# Designing a minibinder against a Holdemania glycosyltransferase

The target is a family 2 glycosyltransferase from Holdemania, possibly just one domain of it. The site spans helices, strands and loops in the C-terminal half of the chain.

Target sequence: MKTLVIIPAYNESSNIVNVINNLDNYYNNYDYIVINDCSTDNTESILNVNNIRHITLPVNLGLAGAVQTGYKYAWENGYECAIQFDGDGQHEAIFISTMIKEIEKGADIVQWH

Starting binder, 88 residues: QNANMILFRKSSKSGELAPVYLEILLKIQAVMFQFLFDEDDDELDDMTAEELEEIFQEAYKEIAEDIADKYGVPASLYKKPIKVPKSN

Predicted structure:
């Protein structure tokens, strides 16, 4: 199932590389994209220097707007499933497989709580 | 925090239906996000996964009815299950 991991980012220059490295260590079967929500720090430069796949928004939409941009990107680019991932990497990555199992059982929308 | 993972499945039947379905999905995602993320409510902390699932399924039904009506299509085409898994 072609799956996109959506990573919203606003002023995450000190953390974003670690988030991507943690995702790569635990889940290498998924594409990802960072939605850089018009950051005002070095986030864009860090993304570029590290060749991290991303889209930079021209205005700050806030967390909800950045996430919706990611879902729309997933839909437009032929992904069958998309997952919001805005944690510190390690613990949230473990939950991805559980969420996908619910989709495989027949759910179309899964909300972790 | 713990309310930030939302999955969707693109419908394989979705040719002429896909734009309506996408609008429904984006709207329900926003409603669920606002309900869980902006509400720091003791009552929310006491809710079971089953209670949240029922609330979100009802919200989905209302959203699907509104948006299907906007496009002049039957809402019954967009009945989709929402799941809130139990933690551990």
């Amino acid at each position: 199932m072609k799956t996109l991991v959506i990573i919203p980012a606003y002023n995450e220059s000190s953390n974003i590389v670690n988030v991507i490295n943690n995702l790569d260590n635990y889940y290498n079967n998924y594409d990802y994209i960072v939605i850089n929500d018009c950051s005002t720090d070095n986030t864009e430069s860090i993304l570029n220097v590290n060749n991290i796949r991303h889209i930079t928004l021209p205005v700050n939409l806030g967390l909800a707007g950045a996430v919706q941009t990611g879902y729309k990107y997933a839909w437009e680019n032929g992904y069958e499933c998309a997952i919001q991932f805005d944690g510190d990497g390690q613990h949230e990555a473990i939950f991805i497989s559980t969420m996908i199992k619910e989709i495989e059982k027949g759910a179309d929308i899964v909300q972790w709580h | 925090q713990n309310a930030n993972m939302i999955l969707f499945r693109k419908s394989s039947k979705s040719g002429e239906l896909a734009p309506v379905y996408l609008e429904i999905l984006l709207k329900i995602q926003a409603v669920m996000f606002q309900f869980l993320f902006d509400e720091d409510d003791d009552e929310l902390d006491d809710m079971t996964a089953e209670e949240l699932e029922e609330i979100f399924q009802e919200a989905y039904k209302e959203i699907a009815e509104d948006i299907a009506d906007k496009y002049g299509v039957p809402a019954s085409l967009y009945k989709k299950p929402i799941k809130v898994p139990k933690s551990n």

Every structure and effect described here comes from computer prediction, not measurement. Each mutant is made from the working design, the best binder so far, and compared with it.

## 1. Y21R

Q: Y21, in the binder's first helix, hydrogen-bonds to target D108. Is Y21R predicted to be beneficial, detrimental or neutral?

A: Beneficial. R21 forms a salt bridge with D108, and pairing opposite charges probably accounts for the gain. Binder R9 also gains a hydrogen bond to the target's W75 backbone, and binder L26 packs against target K72, while binder K10 loses its backbone bond to target E80. This mutant becomes the working design.

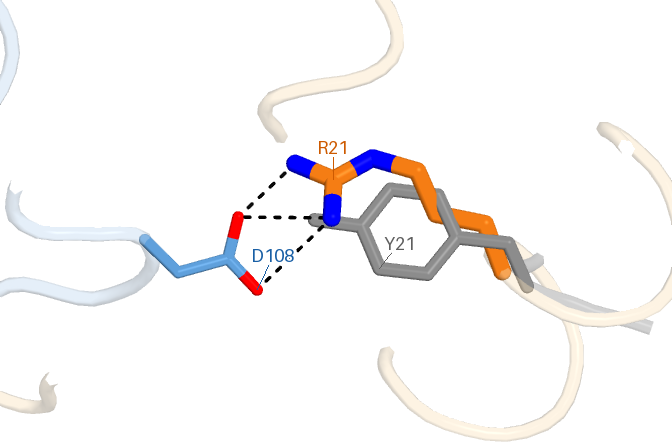
Y21R beside target D108, with the old side chain gray, the new one orange and target residues blue. Each close-up shows one of several predicted models, with close polar atoms joined by dashes; the discussion ignores those that don't recur across predictions.

## 2. A3N

Q: A3, in the binder's first strand, grazes target Q84 and Q111. What consequence does A3N have for predicted binding?

A: It becomes much weaker, and the binder cannot be placed with confidence. A larger, polar side chain may fit poorly here. The swap is dropped.

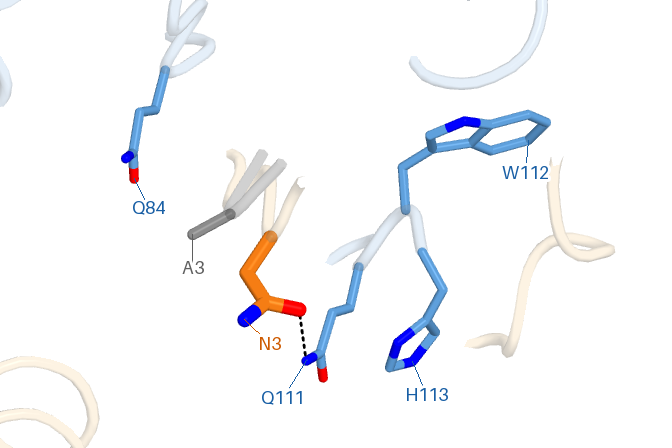
A3N with target Q84, Q111, W112 and H113.

## 3. Y78F

Q: Binder loop residue Y78 has no consistent contact with the target. Is Y78F expected to enhance affinity, reduce it or leave it alone?

A: It sharply reduces predicted affinity, leaving no reliable pose, and is set aside. The contacts do not explain this; the lost hydroxyl might support the binder's own fold.

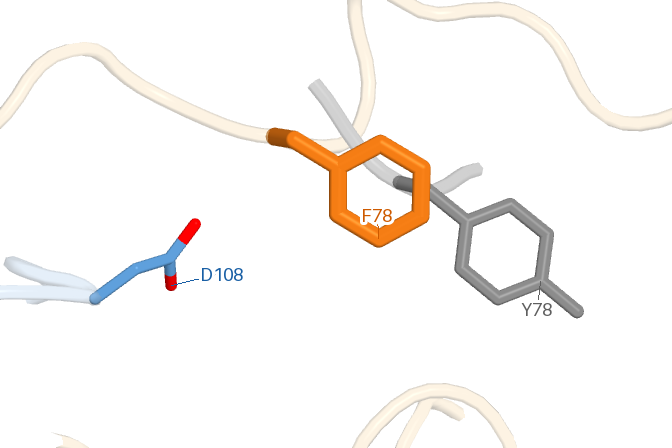
Y78F with target D108.

## 4. L52K

Q: L52, in the binder's third helix, rests against target H113. Which label suits L52K: beneficial, detrimental or neutral?

A: Detrimental, by prediction, and the binding position becomes uncertain. Flexible, charged lysine is probably a poorer partner for the histidine ring. Leucine stays.

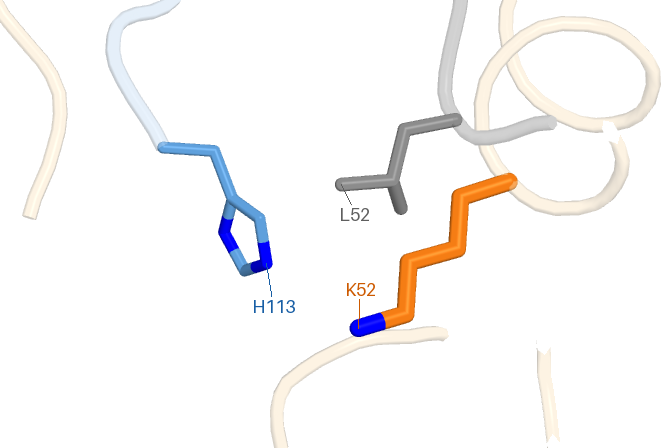
L52K with target H113.

## 5. A18E

Q: Binder loop residue A18 lies against target W75. What does A18E do to modelled binding?

A: Very little. E18 still packs against W75, perhaps through its methylene groups, while binder R9 loses its bond to the W75 backbone. The position seems to tolerate an acid, but the working design is unchanged.

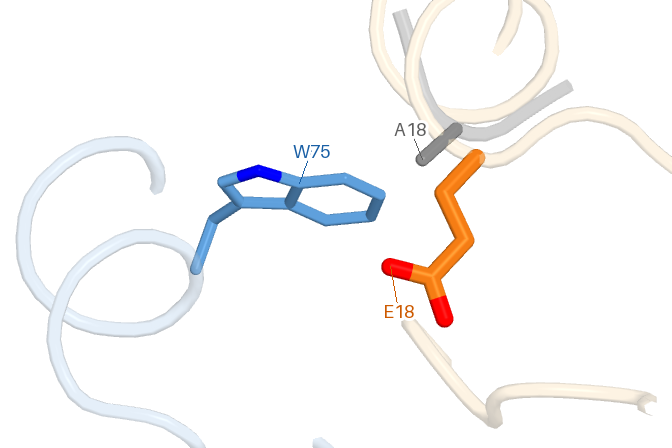
A18E with target W75.

## 6. N4G/I28V

Q: Binder N4, in the first strand, brushes target Q84, M99, V110 and Q111; binder I28, in the first helix, packs against target I109. How should N4G/I28V be categorised for predicted affinity?

A: Strongly affinity-reducing, with no dependable model of the complex. Glycine may loosen the strand and valine may cover I109 less well, but their effects cannot be separated. Neither is kept.

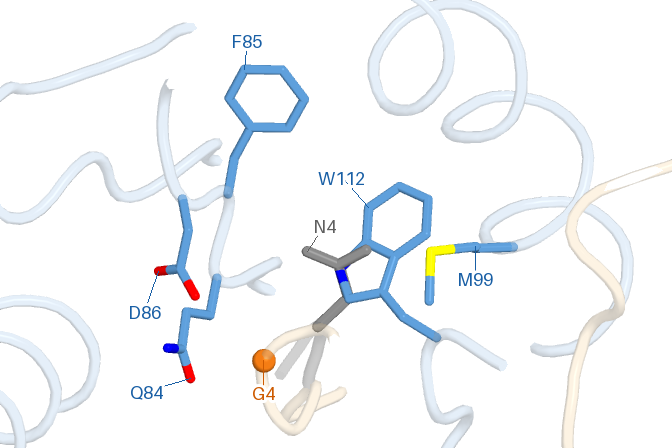
N4G with target Q84, F85, D86, M99 and W112.

## 7. L36T

Q: L36, in the binder's first helix, packs against target Q111. Is L36T computed to be beneficial, detrimental or neutral?

A: Highly detrimental; the binder finds no convincing position. Threonine is shorter, more polar and less suited to helices, so both packing and helix may suffer. Leucine is retained.

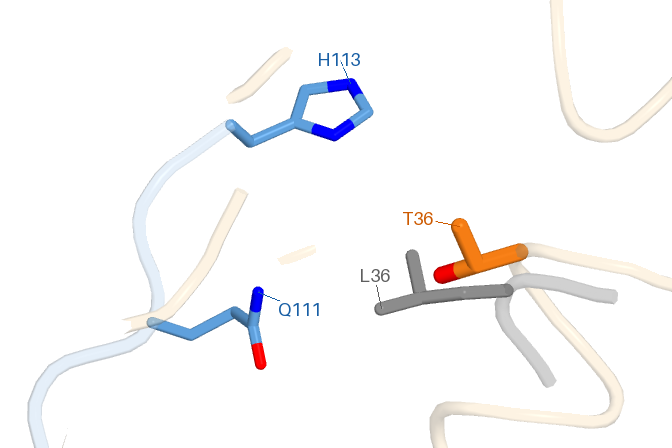
L36T with target Q111 and H113.

## 8. M32Y

Q: M32, in the same binder helix, contacts target I109 and Q111. How does predicted binding respond to M32Y?

A: It weakens. Y32 keeps Q111 but loses I109, and new contacts from binder L26 to target Y71 and binder F33 to target V67 do not compensate. Flexible methionine probably reaches both partners more easily than a rigid ring, and it stays.

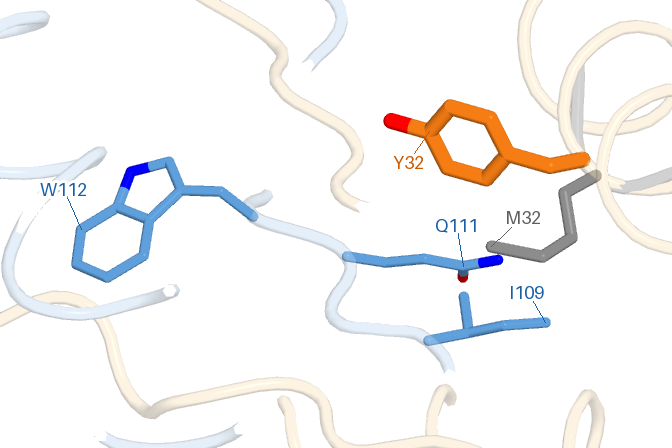
M32Y with target I109, Q111 and W112.

## 9. N4Y

Q: Binder strand residue N4 only skims target Q84, M99, V110 and Q111. Is N4Y predicted to be affinity-enhancing, affinity-reducing or affinity-neutral?

A: Strongly affinity-reducing, without a trustworthy pose, so it is discarded. This single swap shows that the position matters despite its faint contacts. Asparagine's compact amide may fit where a ring cannot.

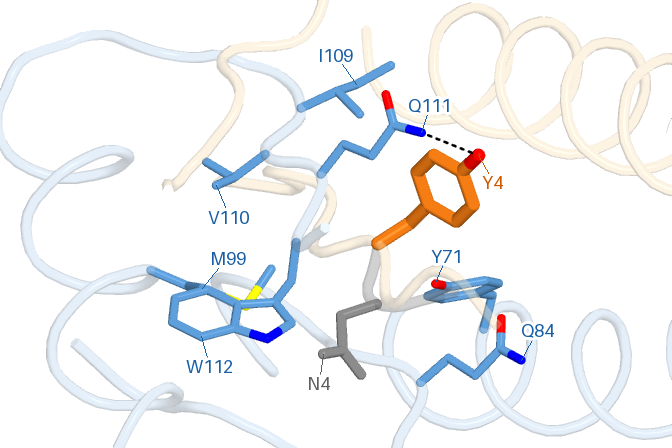
N4Y with target Y71, Q84, M99 and I109 through W112.

## 10. N2S/L7A

Q: In the binder's first strand, N2 lightly touches target D86, Q111 and W112, and L7 grazes target E80 and C81. Which predicted label fits N2S/L7A: beneficial, detrimental or neutral?

A: Very detrimental, and the docking is unresolved. Shortening a polar side chain or removing hydrophobic bulk could each unsettle the strand; neither is tested alone. Both swaps are dropped.

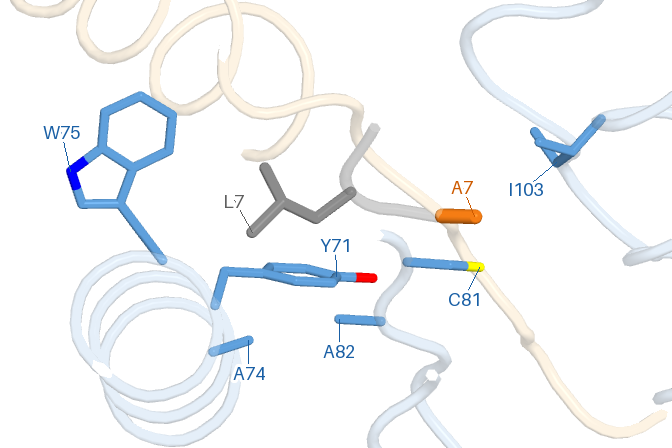
L7A with target Y71, A74, W75, C81, A82 and I103.

## 11. V84L

Q: V84, in the binder's C-terminal loop, makes slight contact with target Q111 and H113. What follows from V84L for computed binding?

A: It becomes far weaker, with no settled pose. Beta-branched valine may help hold this segment extended along the target, though its sparse contacts offer little explanation. Valine stays.

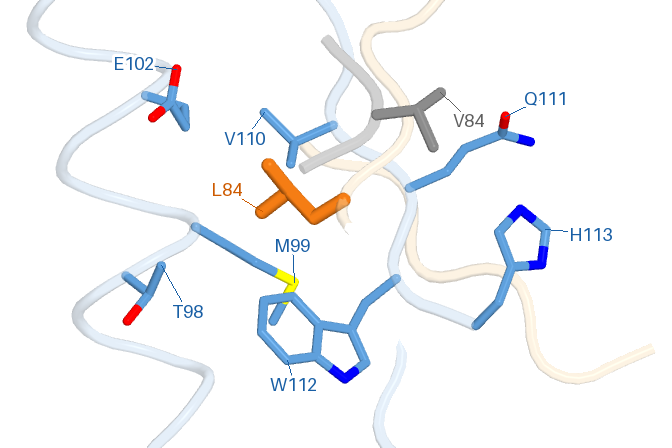
V84L with target E102, V110, Q111, W112 and H113.

## 12. K83H

Q: Binder loop residue K83 packs against target A107 and forms backbone hydrogen bonds with target I109 and Q111. In which affinity category does K83H fall?

A: It is predicted to be strongly affinity-reducing, and the binder's placement is uncertain. Histidine could make the same backbone bonds, so lysine's reach or charge probably matters. The swap is not kept.

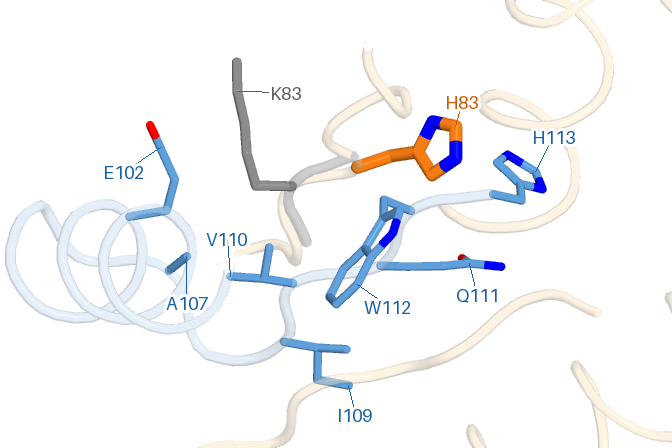
K83H with target E102, A107, I109 and Q111.

## 13. F8R

Q: F8, in the loop after the binder's first strand, lies against target E80. Is F8R modelled as beneficial, detrimental or neutral?

A: Severely detrimental, with no credible pose. Although arginine could in principle pair with the glutamate, the aromatic ring's packing appears to matter more. Phenylalanine remains.

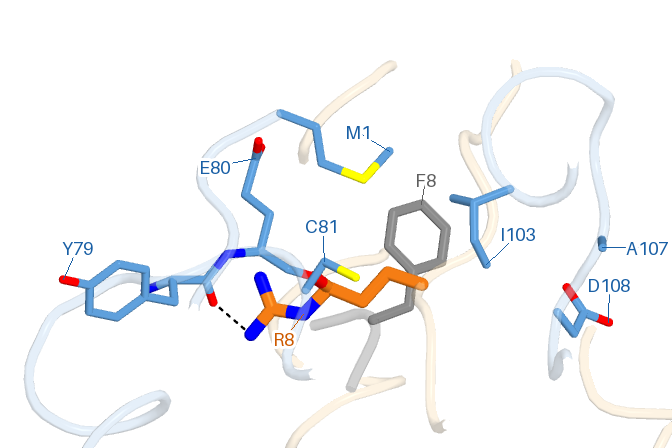
F8R with target Y79, E80, C81 and D108.

## 14. F33L

Q: F33, in the binder's first helix, covers target L63 and A64. What effect is F33L expected to have on binding?

A: Predicted binding weakens. L33 holds A64 but loses L63, suggesting that leucine is too small to span this hydrophobic patch. Binder K10 gains contact with target W75, while binder R9 loses its bond to the W75 backbone. The working design stands.

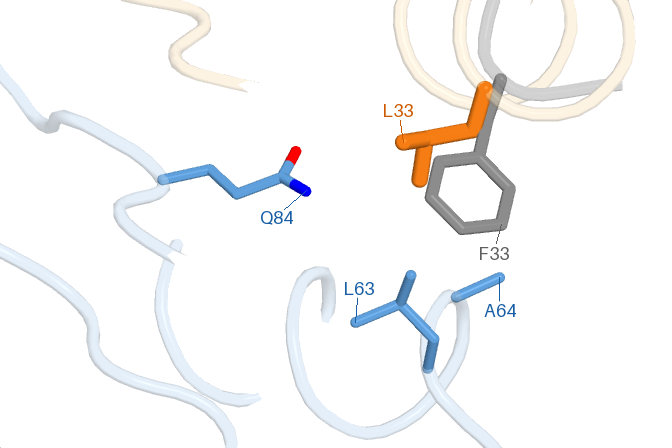
F33L with target L63, A64 and Q84.

## 15. N4W/R9K

Q: Binder N4 brushes target Q84, M99, V110 and Q111 from its strand; binder loop residue R9 packs against target W75 and hydrogen-bonds to its backbone. How is N4W/R9K categorised for predicted affinity?

A: Strongly affinity-reducing, with no well-defined pose. Glycine, tyrosine and tryptophan at position 4 now all accompany large losses, suggesting a need for asparagine's size and polarity, though R9K may contribute here. Neither swap is adopted.

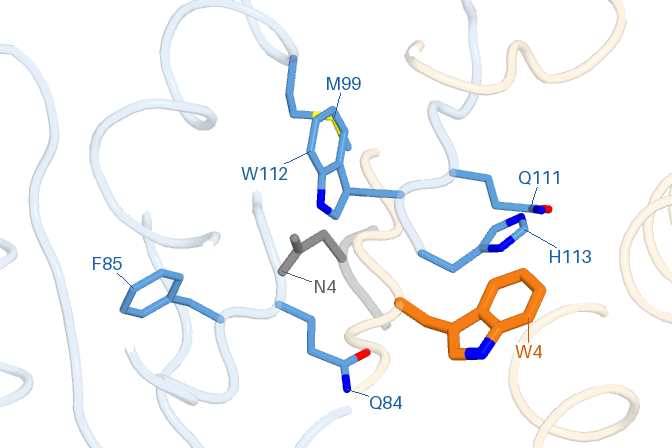
N4W with target Q84, F85, M99, Q111, W112 and H113.

## 16. I6V/A30G

Q: Binder I6, in the first strand, skims target Y71, C81, A82, D108 and I109; binder A30, in the first helix, grazes target Q68. Is I6V/A30G predicted to be beneficial, detrimental or neutral?

A: Highly detrimental, and no pose can be trusted. Valine offers less packing surface and glycine tends to destabilise helices, so either could be responsible. Both are set aside.

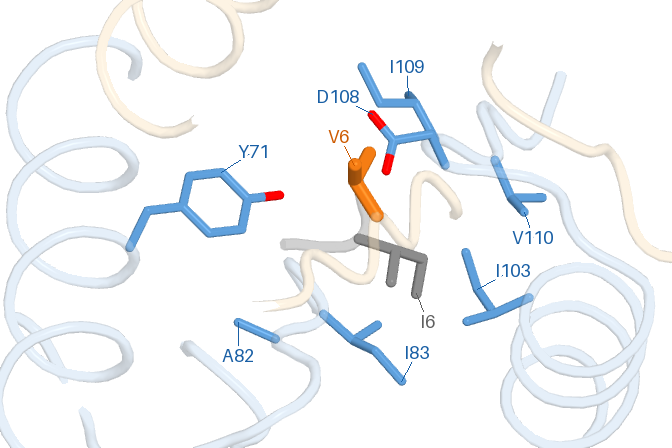
I6V with target Y71, A82, I83, D108 and I109.

## 17. A18D/K80A

Q: In the binder's loops, A18 packs against target W75 and K80 against target D108. What consequence does A18D/K80A have for predicted binding?

A: It becomes much stronger. D18 only grazes W75, while A80 still contacts D108. Binder P81 gains packing on target D108 and a backbone bond to target I109, and binder L36 reaches target H113. The binder loses R9's bond to the W75 backbone and I28's contact with I109.

A smaller residue at 80 may let the loop settle closer, but neither swap is tested alone, so the credit is shared. Both enter the working design.

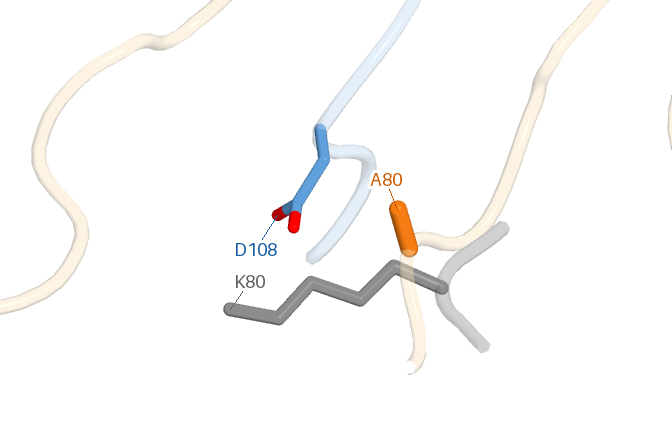
K80A with target D108.

## The resulting design

The best design overall is Y21R/A18D/K80A, predicted to bind far better than the start, with a confidently modelled interface.

Final sequence: QNANMILFRKSSKSGELDPVRLEILLKIQAVMFQFLFDEDDDELDDMTAEELEEIFQEAYKEIAEDIADKYGVPASLYKAPIKVPKSN

Its first strand sits two residues out of register with the starting model: binder A3, M5 and L7 now pair with the target's W112, V110 and D108 backbones, in place of M5, L7 and R9.

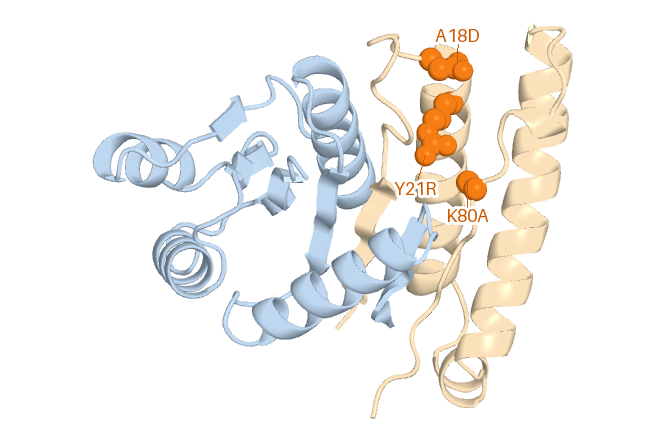
The final complex, with the target pale blue, the binder pale orange and side chains that differ from the start as orange spheres.

## What this target wants

The predictions favor a binder that pairs backbone to backbone with the target's strands. Binder residues 2 to 8 run between target segments 80 to 86 and 108 to 112, while binder P81 and K83 bond to target D108, I109 and Q111. Along the binder's first strand, the models favor small A3, compact polar N4 bonding to target Y71 and Q111, and hydrophobic M5, I6 and L7. Aromatic F8 follows, against target Y71 and W75.

On the binder's helices, the predictions favor arginine at 21 for target D108, flexible methionine at 32 for I109 and Q111, phenylalanine at 33 for L63 and A64, and leucines at 36 and 52 for Q111 and H113. In the binder's loops, they favor D18 and A80 together, with Y78, K83 and V84 retained.

The predictions argue against rings at binder positions 4 and 32, positive charge at 8 or 52, and shrinking 33 or 36. Faint contact is no sign that a position is free to change: even Y78F and V84L bring large predicted losses.